A lysine that needs a countercharge, a few greasy side chains that need cover, and a strand offering backbone hydrogen bonds: this site asks a binder to handle all three at once. It belongs to a bacterial CMP/dCMP-type deaminase domain-containing protein, and the binder is a nanobody. Every structure here is a prediction, and every outcome is inferred from those models rather than measured.

Target sequence: MEKMSLKKIAAGLAKPTLLNDFISYGDVAAVIETVDGNIYTGISIDTACSLGHCAEHSAVSEMLKHGEYRILTMVAVDSHGNAVPPCGRCRELISQLSAENRKTTIEVSNGVFKTLEELMPFDWKRDSDRKW

Starting nanobody: EVKLVESGGGLVQPGGSLRLSCAASGFTLSDYPAAWYRQTPGKQRDLVADIASNGFADYGDSVKGRFTISRDNTKNTVYLQMNSLKPEDTAVYYCTALLVNTPYIRGYEESWGQGTQVTVSS

Computed backbone of the complex, before any changes:
């Protein structure tokens, strides 16, 4: 879709739900489109004792189950459907999946797109002995 | 079979109103994002309004405040209420839905209707 963005898909998934006094989920939802055109989605889990995870992590886990790790574009949205930037942990996770993901296009706020490398200007892995 | 059928177009005077309808069959429209586009001869289709499956809507700058996208899930239908119509709103209006991760598709597929003509003229 030239004009309708991935965030409309994510917005339908961001349904904040209070499961109990320990757990809520769905405050954030994420959508990943891979370089092969496949879609993976995730929702956030917020918990007591900091056991939760970001929506992006959930989407990445589904993607990895299908053997994919190269991401064309992605977005996460809050419960109002507005794009929010990925946290530092999610930026690092995406960057470790593939060197090609430096070019992943991320909608960081409504209508604002940045590549992952723009979001990680001083990537420690550039000079690392570890290889992708 | 997945189908979208637009209706409600016509000839209207400047300042007038029309309500476009887009009836879906073969899938549950409320499970997916939907949108209205318009196209004038010789130009690319422009996004007029879109609506997420949870109801959040966005509008193009030229129609914001005048057009309203909505849906009626009991009729499997999405609407475009167009008020304060101007000659520059003259176009063929298309309904679309973005089918994501259906039983047959792991990615997404655009489904489009045939279009309905809206003409705003004195």
């Amino acid at each position: 879709m030239e004009k309708m963005s991935l965030k409309k898909i994510a917005a339908g998934l961001a349904k904040p739900t209070l499961l109990n006094d320990f757990i809520s989920y769905g405050d954030v939802a994420a959508v990943i489109e891979t370089v092969d055109g496949n879609i993976y989605t995730g929702i956030s889990i917020d918990t007591a004792c900091s056991l939760g995870h970001c929506a992006e992590h959930s989407a990445v886990s589904e993607m990895l189950k299908h053997g994919e790790y190269r991401i064309l574009t992605m977005v996460a949205v809050d419960s109002h459907g507005n794009a929010v930037p990925p946290c530092g942990r999610c930026r690092e996770l995406i960057s470790q999946l593939s060197a090609e993901n430096r070019k992943t296009t991320i909608e960081v706020s409504n209508g604002v797109f940045k590549t992952l490398e723009e979001l990680m200007p001083f990537d420690w892995k550039r000079d690392s002995d570890r290889k992708w | 079979e997945v189908k979208l059928v637009e209706s409600g177009g016509g000839l209207v005077q400047p300042g007038g109103s029309l309500r476009l309808s887009c009836a879906a069959s073969g899938f549950t429209l409320s499970d997916y994002p939907a949108a209205w586009y318009r196209q004038t001869p010789g130009k690319q289709r422009d996004l007029v309004a879109d609506i997420a499956s949870n109801g959040f809507a966005d509008y193009g700058d030229s129609v914001k405040g005048r057009f309203t996208i909505s849906r009626d899930n009991t009729k499997n239908t999405v609407y475009l209420q167009m008020n304060s119509l101007k000659p520059e709103d003259t176009a063929v209006y298309y309904c679309t839905a973005l089918l994501v991760n259906t039983p047959y598709i792991r990615g997404y597929e655009e489904s489009w209707g045939q279009g309905t003509q809206v003409t705003v003229s004195s």

Residues are numbered sequentially along each chain, not by an antibody scheme. Initially, the binder's CDR1 lies against target M4, K8 and I9, CDR2 surrounds the helical K8, and CDR3 reaches the target strand carrying I39. Each round makes substitutions in the working design, the best nanobody so far, and is judged against it.

What happens when A35G, G107I and Y108Q are made together?

Binder A35 in CDR1 rests on target M4. In CDR3, G107 grazes target G37, N38 and I39, while Y108 lies against I39. The variant ranks far worse and has no reliable pose. A branched side chain may not fit where glycine runs beside the strand, though lost packing at the other two positions could also matter.

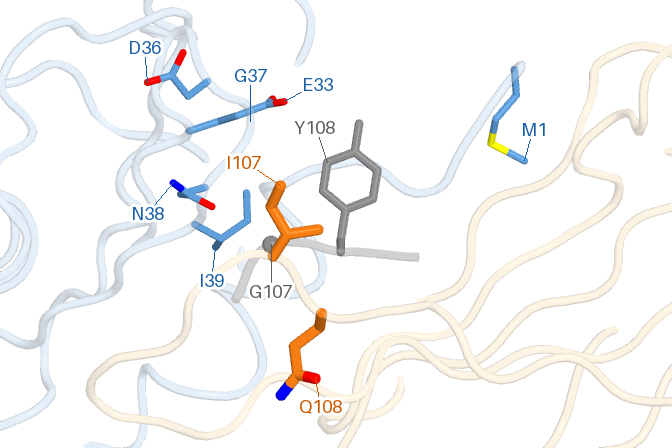
Y108Q and G107I near target E33, G37, N38 and I39, with old side chains gray, new ones orange and target residues blue. Throughout, dashed lines are the polar contacts of just the one model drawn; only those that persist from model to model count as bonds in the text.

How does the nanobody respond to S53I with Y108R?

S53 in CDR2 only brushes target G12, and Y108 covers target I39. This pair underperforms badly in silico, leaving the binding geometry uncertain. The original contacts do not explain the drop, and neither substitution can be blamed individually.

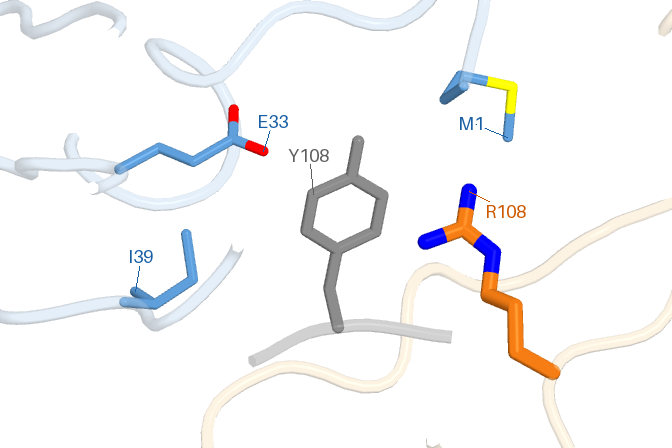
Y108R overlaid on the earlier pose, beside target M1, E33 and I39.

What about N54V, L98I and Y108E?

N54 in CDR2 hydrogen-bonds to the backbone of target A11 and touches G12. In CDR3, L98 meets target I9 and Y108 meets I39. The combination is predicted to destabilize the complex greatly, and no dependable placement emerges. Valine cannot make asparagine's side-chain hydrogen bond, and a glutamate at 108 may be repelled by nearby target E33.

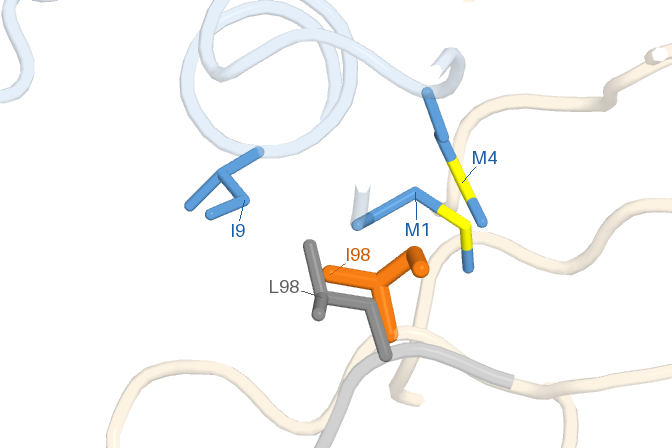
L98I on the earlier pose, with target M1, M4 and I9.

What do two aromatic substitutions in CDR3, L98W and N101Y, do?

L98 sits against target I9, while N101 contacts target I39 and hydrogen-bonds to its backbone. The result ranks far worse, without a convincing pose. Both rings may be too large for the space, and tyrosine is unlikely to reproduce the shorter asparagine's bond.

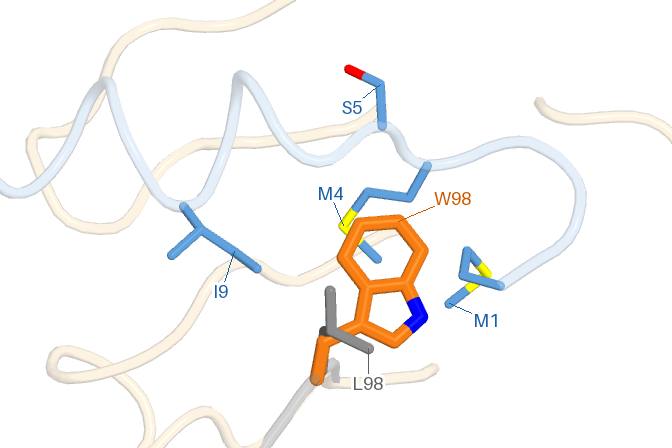
L98W on the earlier pose, among target M1, M4, S5 and I9.

How do A34L, D58W and G107E fare?

A34 in CDR1 scarcely reaches target M4, and G107 skims target G37 to I39. D58 in CDR2 forms a salt bridge with target K8. A large destabilization is predicted, with no trustworthy model of the complex. Removing a countercharge from the lysine is a plausible cause, as is crowding at the former glycine.

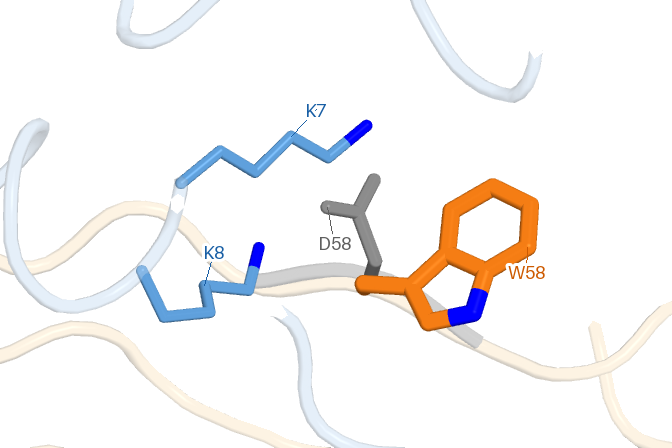
D58W on the earlier pose, next to target K7 and K8.

What follows from the charge reversal R106D, paired with G107L?

R106 in CDR3 lies on target N38 and Y40, shares a backbone hydrogen bond with I39 and forms a salt bridge with E62. Its neighbor G107 makes only glancing contact. The variant ranks far worse and cannot be placed with confidence. Aspartate may repel target E62, but this round also gives position 107 a side chain again, so the causes are entangled.

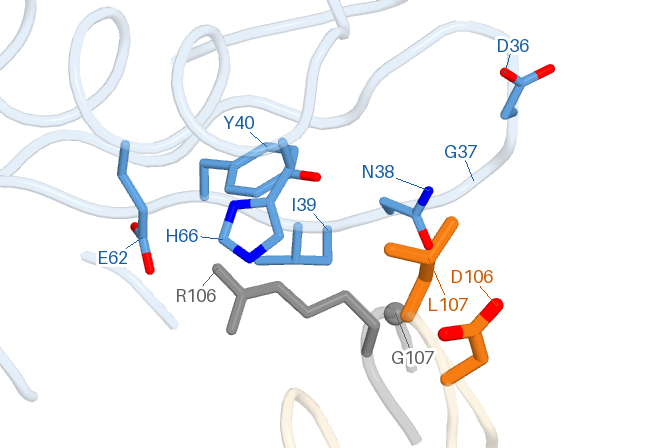
R106D and G107L on the earlier pose, facing target N38, I39, Y40 and E62.

What comes of combining P33A, A34M and Y108R?

P33 in CDR1 contacts target M4, K8 and I9, A34 grazes M4, and Y108 rests on target I39. This variant ranks far better and becomes the working design, carrying all three substitutions forward.

R108 keeps the contact with target I39 and adds a salt bridge to E33, a hydrogen bond to the M4 backbone and packing against K3, despite that lysine's like charge. Binder A33 touches only target M4, which M34 hardly reaches. Elsewhere, binder N54 gains packing on target A11, and binder F56 and T102 gain backbone hydrogen bonds to target K8 and T41, respectively. Binder A35 loses its packing on target M4, and framework Y37 loses its contacts with target K3 and M4.

Arginine seems well suited, since its long stem can cover an isoleucine while its charged tip reaches a glutamate. Yet Y108R also appears in the unfavorable second round, so the gain may depend on the CDR1 changes letting the interface settle differently.

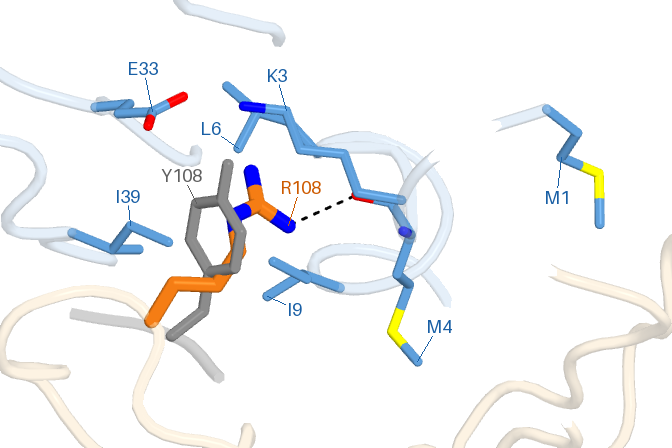
Y108R among target K3, M4, E33 and I39.

Where do D50S, Y104S and E110T take the design?

D50 in CDR2 forms a salt bridge with target K8. In CDR3, Y104 lies against target N38, Y40 and H66, while E110 only brushes M4. The variant heavily underperforms the new working design in silico, and its pose is unresolved. Serine supplies neither a charge nor a broad ring, so two separate patches probably lose support.

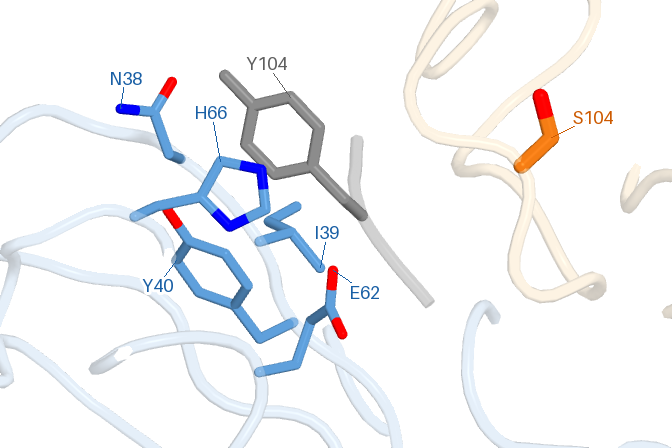
Y104S on the earlier pose, near target N38, Y40 and H66.

What if CDR2 receives D50K, D58S and Y59D?

Both aspartates pair with target K8, whereas Y59 scarcely meets target M1. These substitutions are predicted to destabilize the complex severely, and no clear arrangement is found. The target lysine would lose both partners and face another positive charge, and an aspartate at 59 is probably poorly placed to compensate.

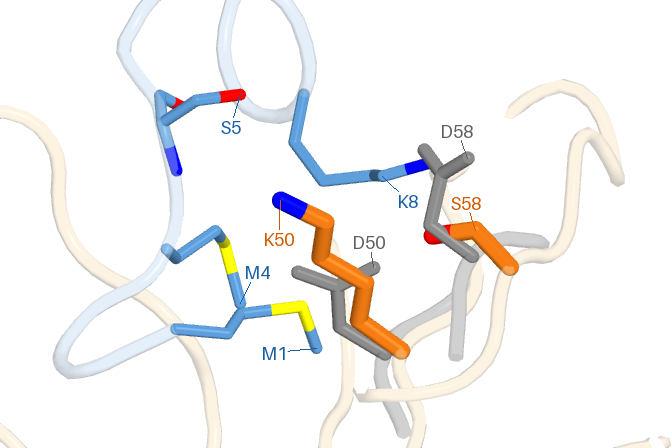
D50K and D58S on the earlier pose, around target M4 and K8.

How does the set A57Q, D58I and I105L compare?

A57 in CDR2 grazes target K8, and D58 pairs with its charge. I105 in CDR3 lies on target I39, and their backbones share a hydrogen bond. The set ranks far worse, with no reliable placement. Leucine could in principle keep the backbone bond, so the lost salt bridge is the simpler explanation, although side-chain shape at 105 may count too.

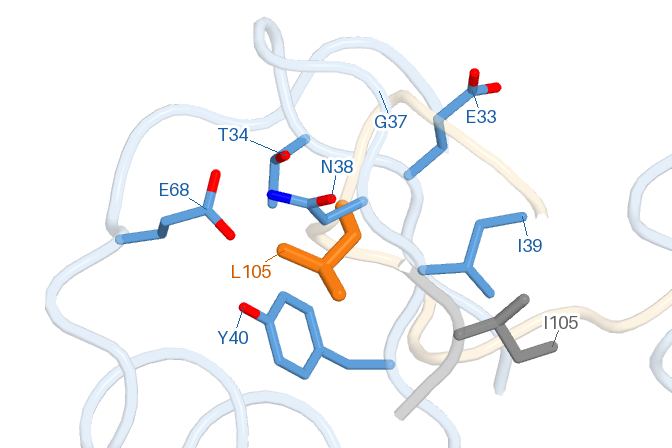
I105L on the earlier pose, alongside target N38, I39 and Y40.

What is the effect of Y59N, V100W and I105T?

Y59 has marginal contact with target M1, V100 in CDR3 touches target I9, and I105 meets I39 through packing and a backbone bond. In silico the variant underperforms by a wide margin, and its contacts cannot be assigned. Tryptophan may crowd the target helix, while threonine offers the strand less hydrophobic surface.

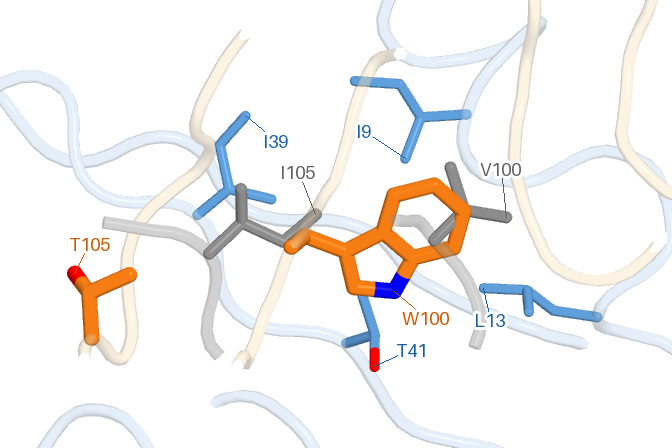
V100W and I105T on the earlier pose, with target I9, L13, I39 and T41.

What happens with just D50M and D58T?

Each original aspartate lies against target K8 and forms a salt bridge to it. The neutral pair ranks far worse and yields no credible pose. Because nothing else changes, this is the most direct evidence that the acidic pair matters, probably through its charge. It does not show whether one aspartate would suffice.

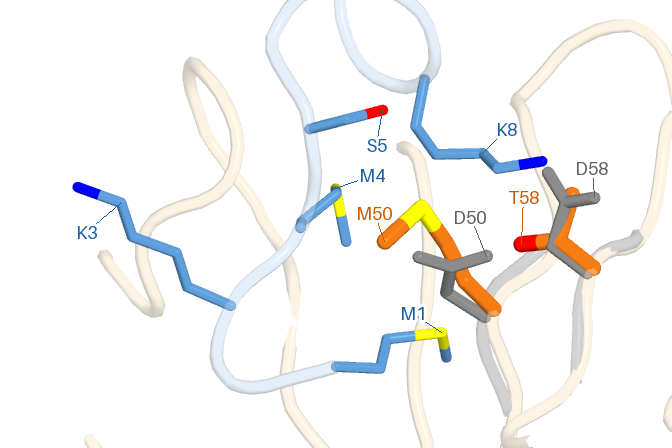
D50M and D58T on the earlier pose, beside target M4 and K8.

And with D50T, A52I and F56L?

All three CDR2 residues engage target K8: D50 by a salt bridge, A52 by packing and F56 by a backbone hydrogen bond. F56 also leans on target H80. The prediction is a strongly destabilized complex of uncertain geometry. Lost charge, extra bulk beside the lysine and the missing ring could each contribute.

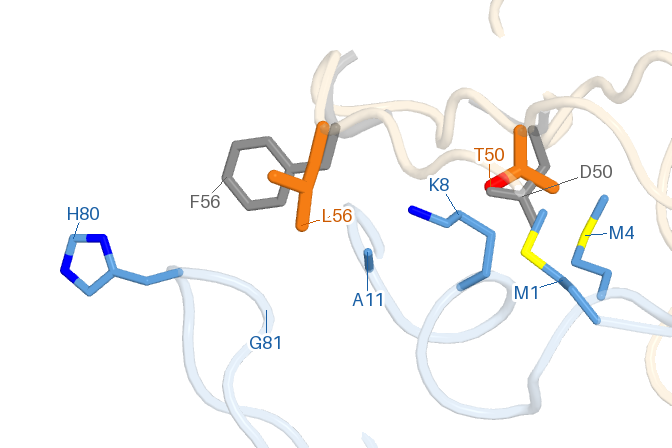
F56L and D50T on the earlier pose, near target K8, H80 and G81.

How does S53I behave alongside R106K?

S53 skims target G12, and R106 in the current working design only brushes target N38. The pair ranks better, and both substitutions join the working design.

I53 now packs against target G12, and binder N101 gains contact with target L13, while K106 remains at the fringe of N38. Glycine leaves its backbone exposed, so covering it with a larger nonpolar side chain plausibly helps. Neither substitution is tested alone, however. S53I and Y108R, unfavorable together in the starting nanobody, now coexist, suggesting that their value depends on the surrounding sequence.

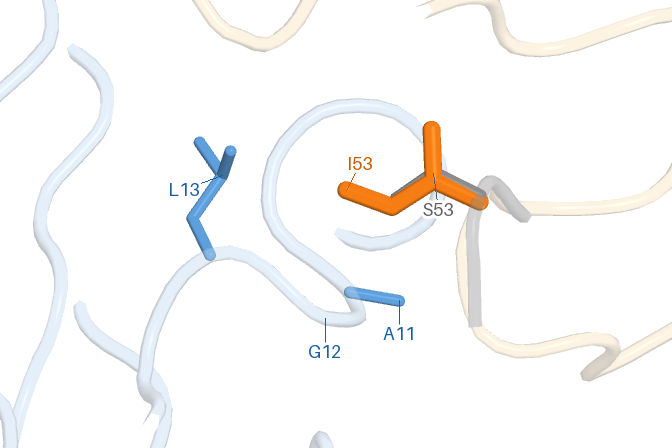
S53I beside target A11, G12 and L13.

What do the small changes A33G, I53V and F56Y amount to?

A33 touches target M4, I53 covers G12, and F56 contacts target H80 while making a backbone hydrogen bond with K8. Together they rank far worse, and the pose becomes unreliable. Trimming two side chains may loosen the packing, or the added hydroxyl may fit poorly near the histidine.

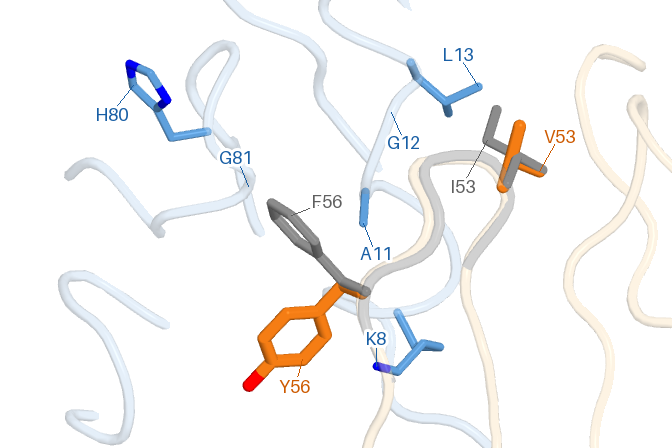
F56Y and I53V on the earlier pose, with target K8, G12 and H80.

What if F56L and D58F move the phenylalanine along CDR2?

F56 engages target H80 and K8, and D58 supplies one of the salt bridges to K8. This arrangement greatly underperforms in silico, giving no well-defined complex. A ring at 58 probably replaces neither the negative charge there nor the aromatic contact at 56.

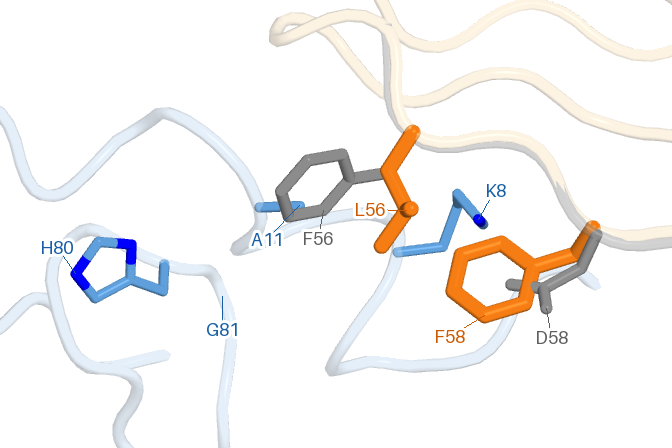
D58F and F56L on the earlier pose, near target K8, A11, H80 and G81.

How do N54V and A57W affect the interface?

N54 nestles against target A11 and G12, while A57 hardly meets K8. The pair is predicted to destabilize the complex sharply, with no dependable pose. Branched valine may suit this target loop less well than asparagine, or tryptophan may disturb CDR2; the contacts cannot distinguish the two.

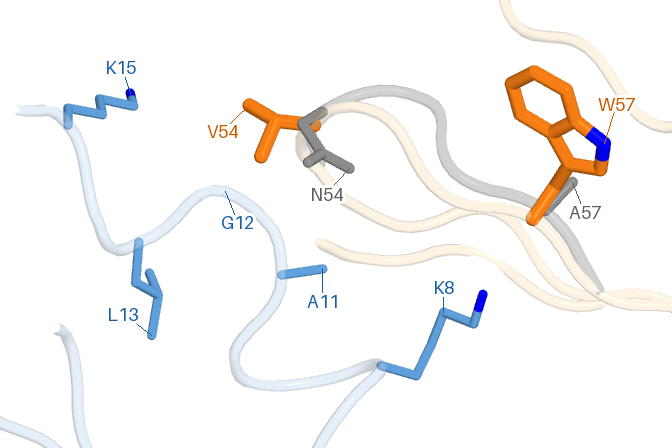
N54V and A57W on the earlier pose, by target K8, A11 and G12.

Which design comes out best overall?

It carries P33A, A34M, S53I, R106K and Y108R, ranks far better than the start, and has a confidently predicted interface.

Its sequence: EVKLVESGGGLVQPGGSLRLSCAASGFTLSDYAMAWYRQTPGKQRDLVADIAINGFADYGDSVKGRFTISRDNTKNTVYLQMNSLKPEDTAVYYCTALLVNTPYIKGREESWGQGTQVTVSS

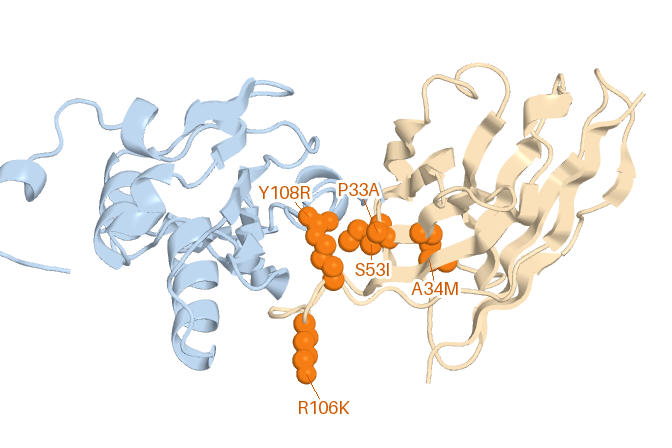
The whole final complex, with the target pale blue, the binder pale orange and side chains that differ from the start as orange spheres.

What does this target want from a binder?

The predictions favor aspartates at binder positions 50 and 58 around target K8, with phenylalanine at 56 against H80. Along the neighboring target loop at A11 and G12, they favor isoleucine at 53 and asparagine at 54. Arginine at 108 links target E33, I39 and the M4 backbone, and is favored in company with alanine at 33 and methionine at 34.

Elsewhere in CDR3, the preferred model keeps the moderately sized hydrophobic L98 and V100 on target I9, and aromatic Y104 against target N38, Y40 and H66. Binder T102, P103, I105 and G107 make backbone hydrogen bonds along the target strand from N38 to T41.

The predictions disfavor variants that neutralize or reverse the acidic pair, put tryptophan against target I9, replace binder F56 or add a side chain at 107. Every round changes several residues, so these preferences are firmer for combinations than for any single substitution.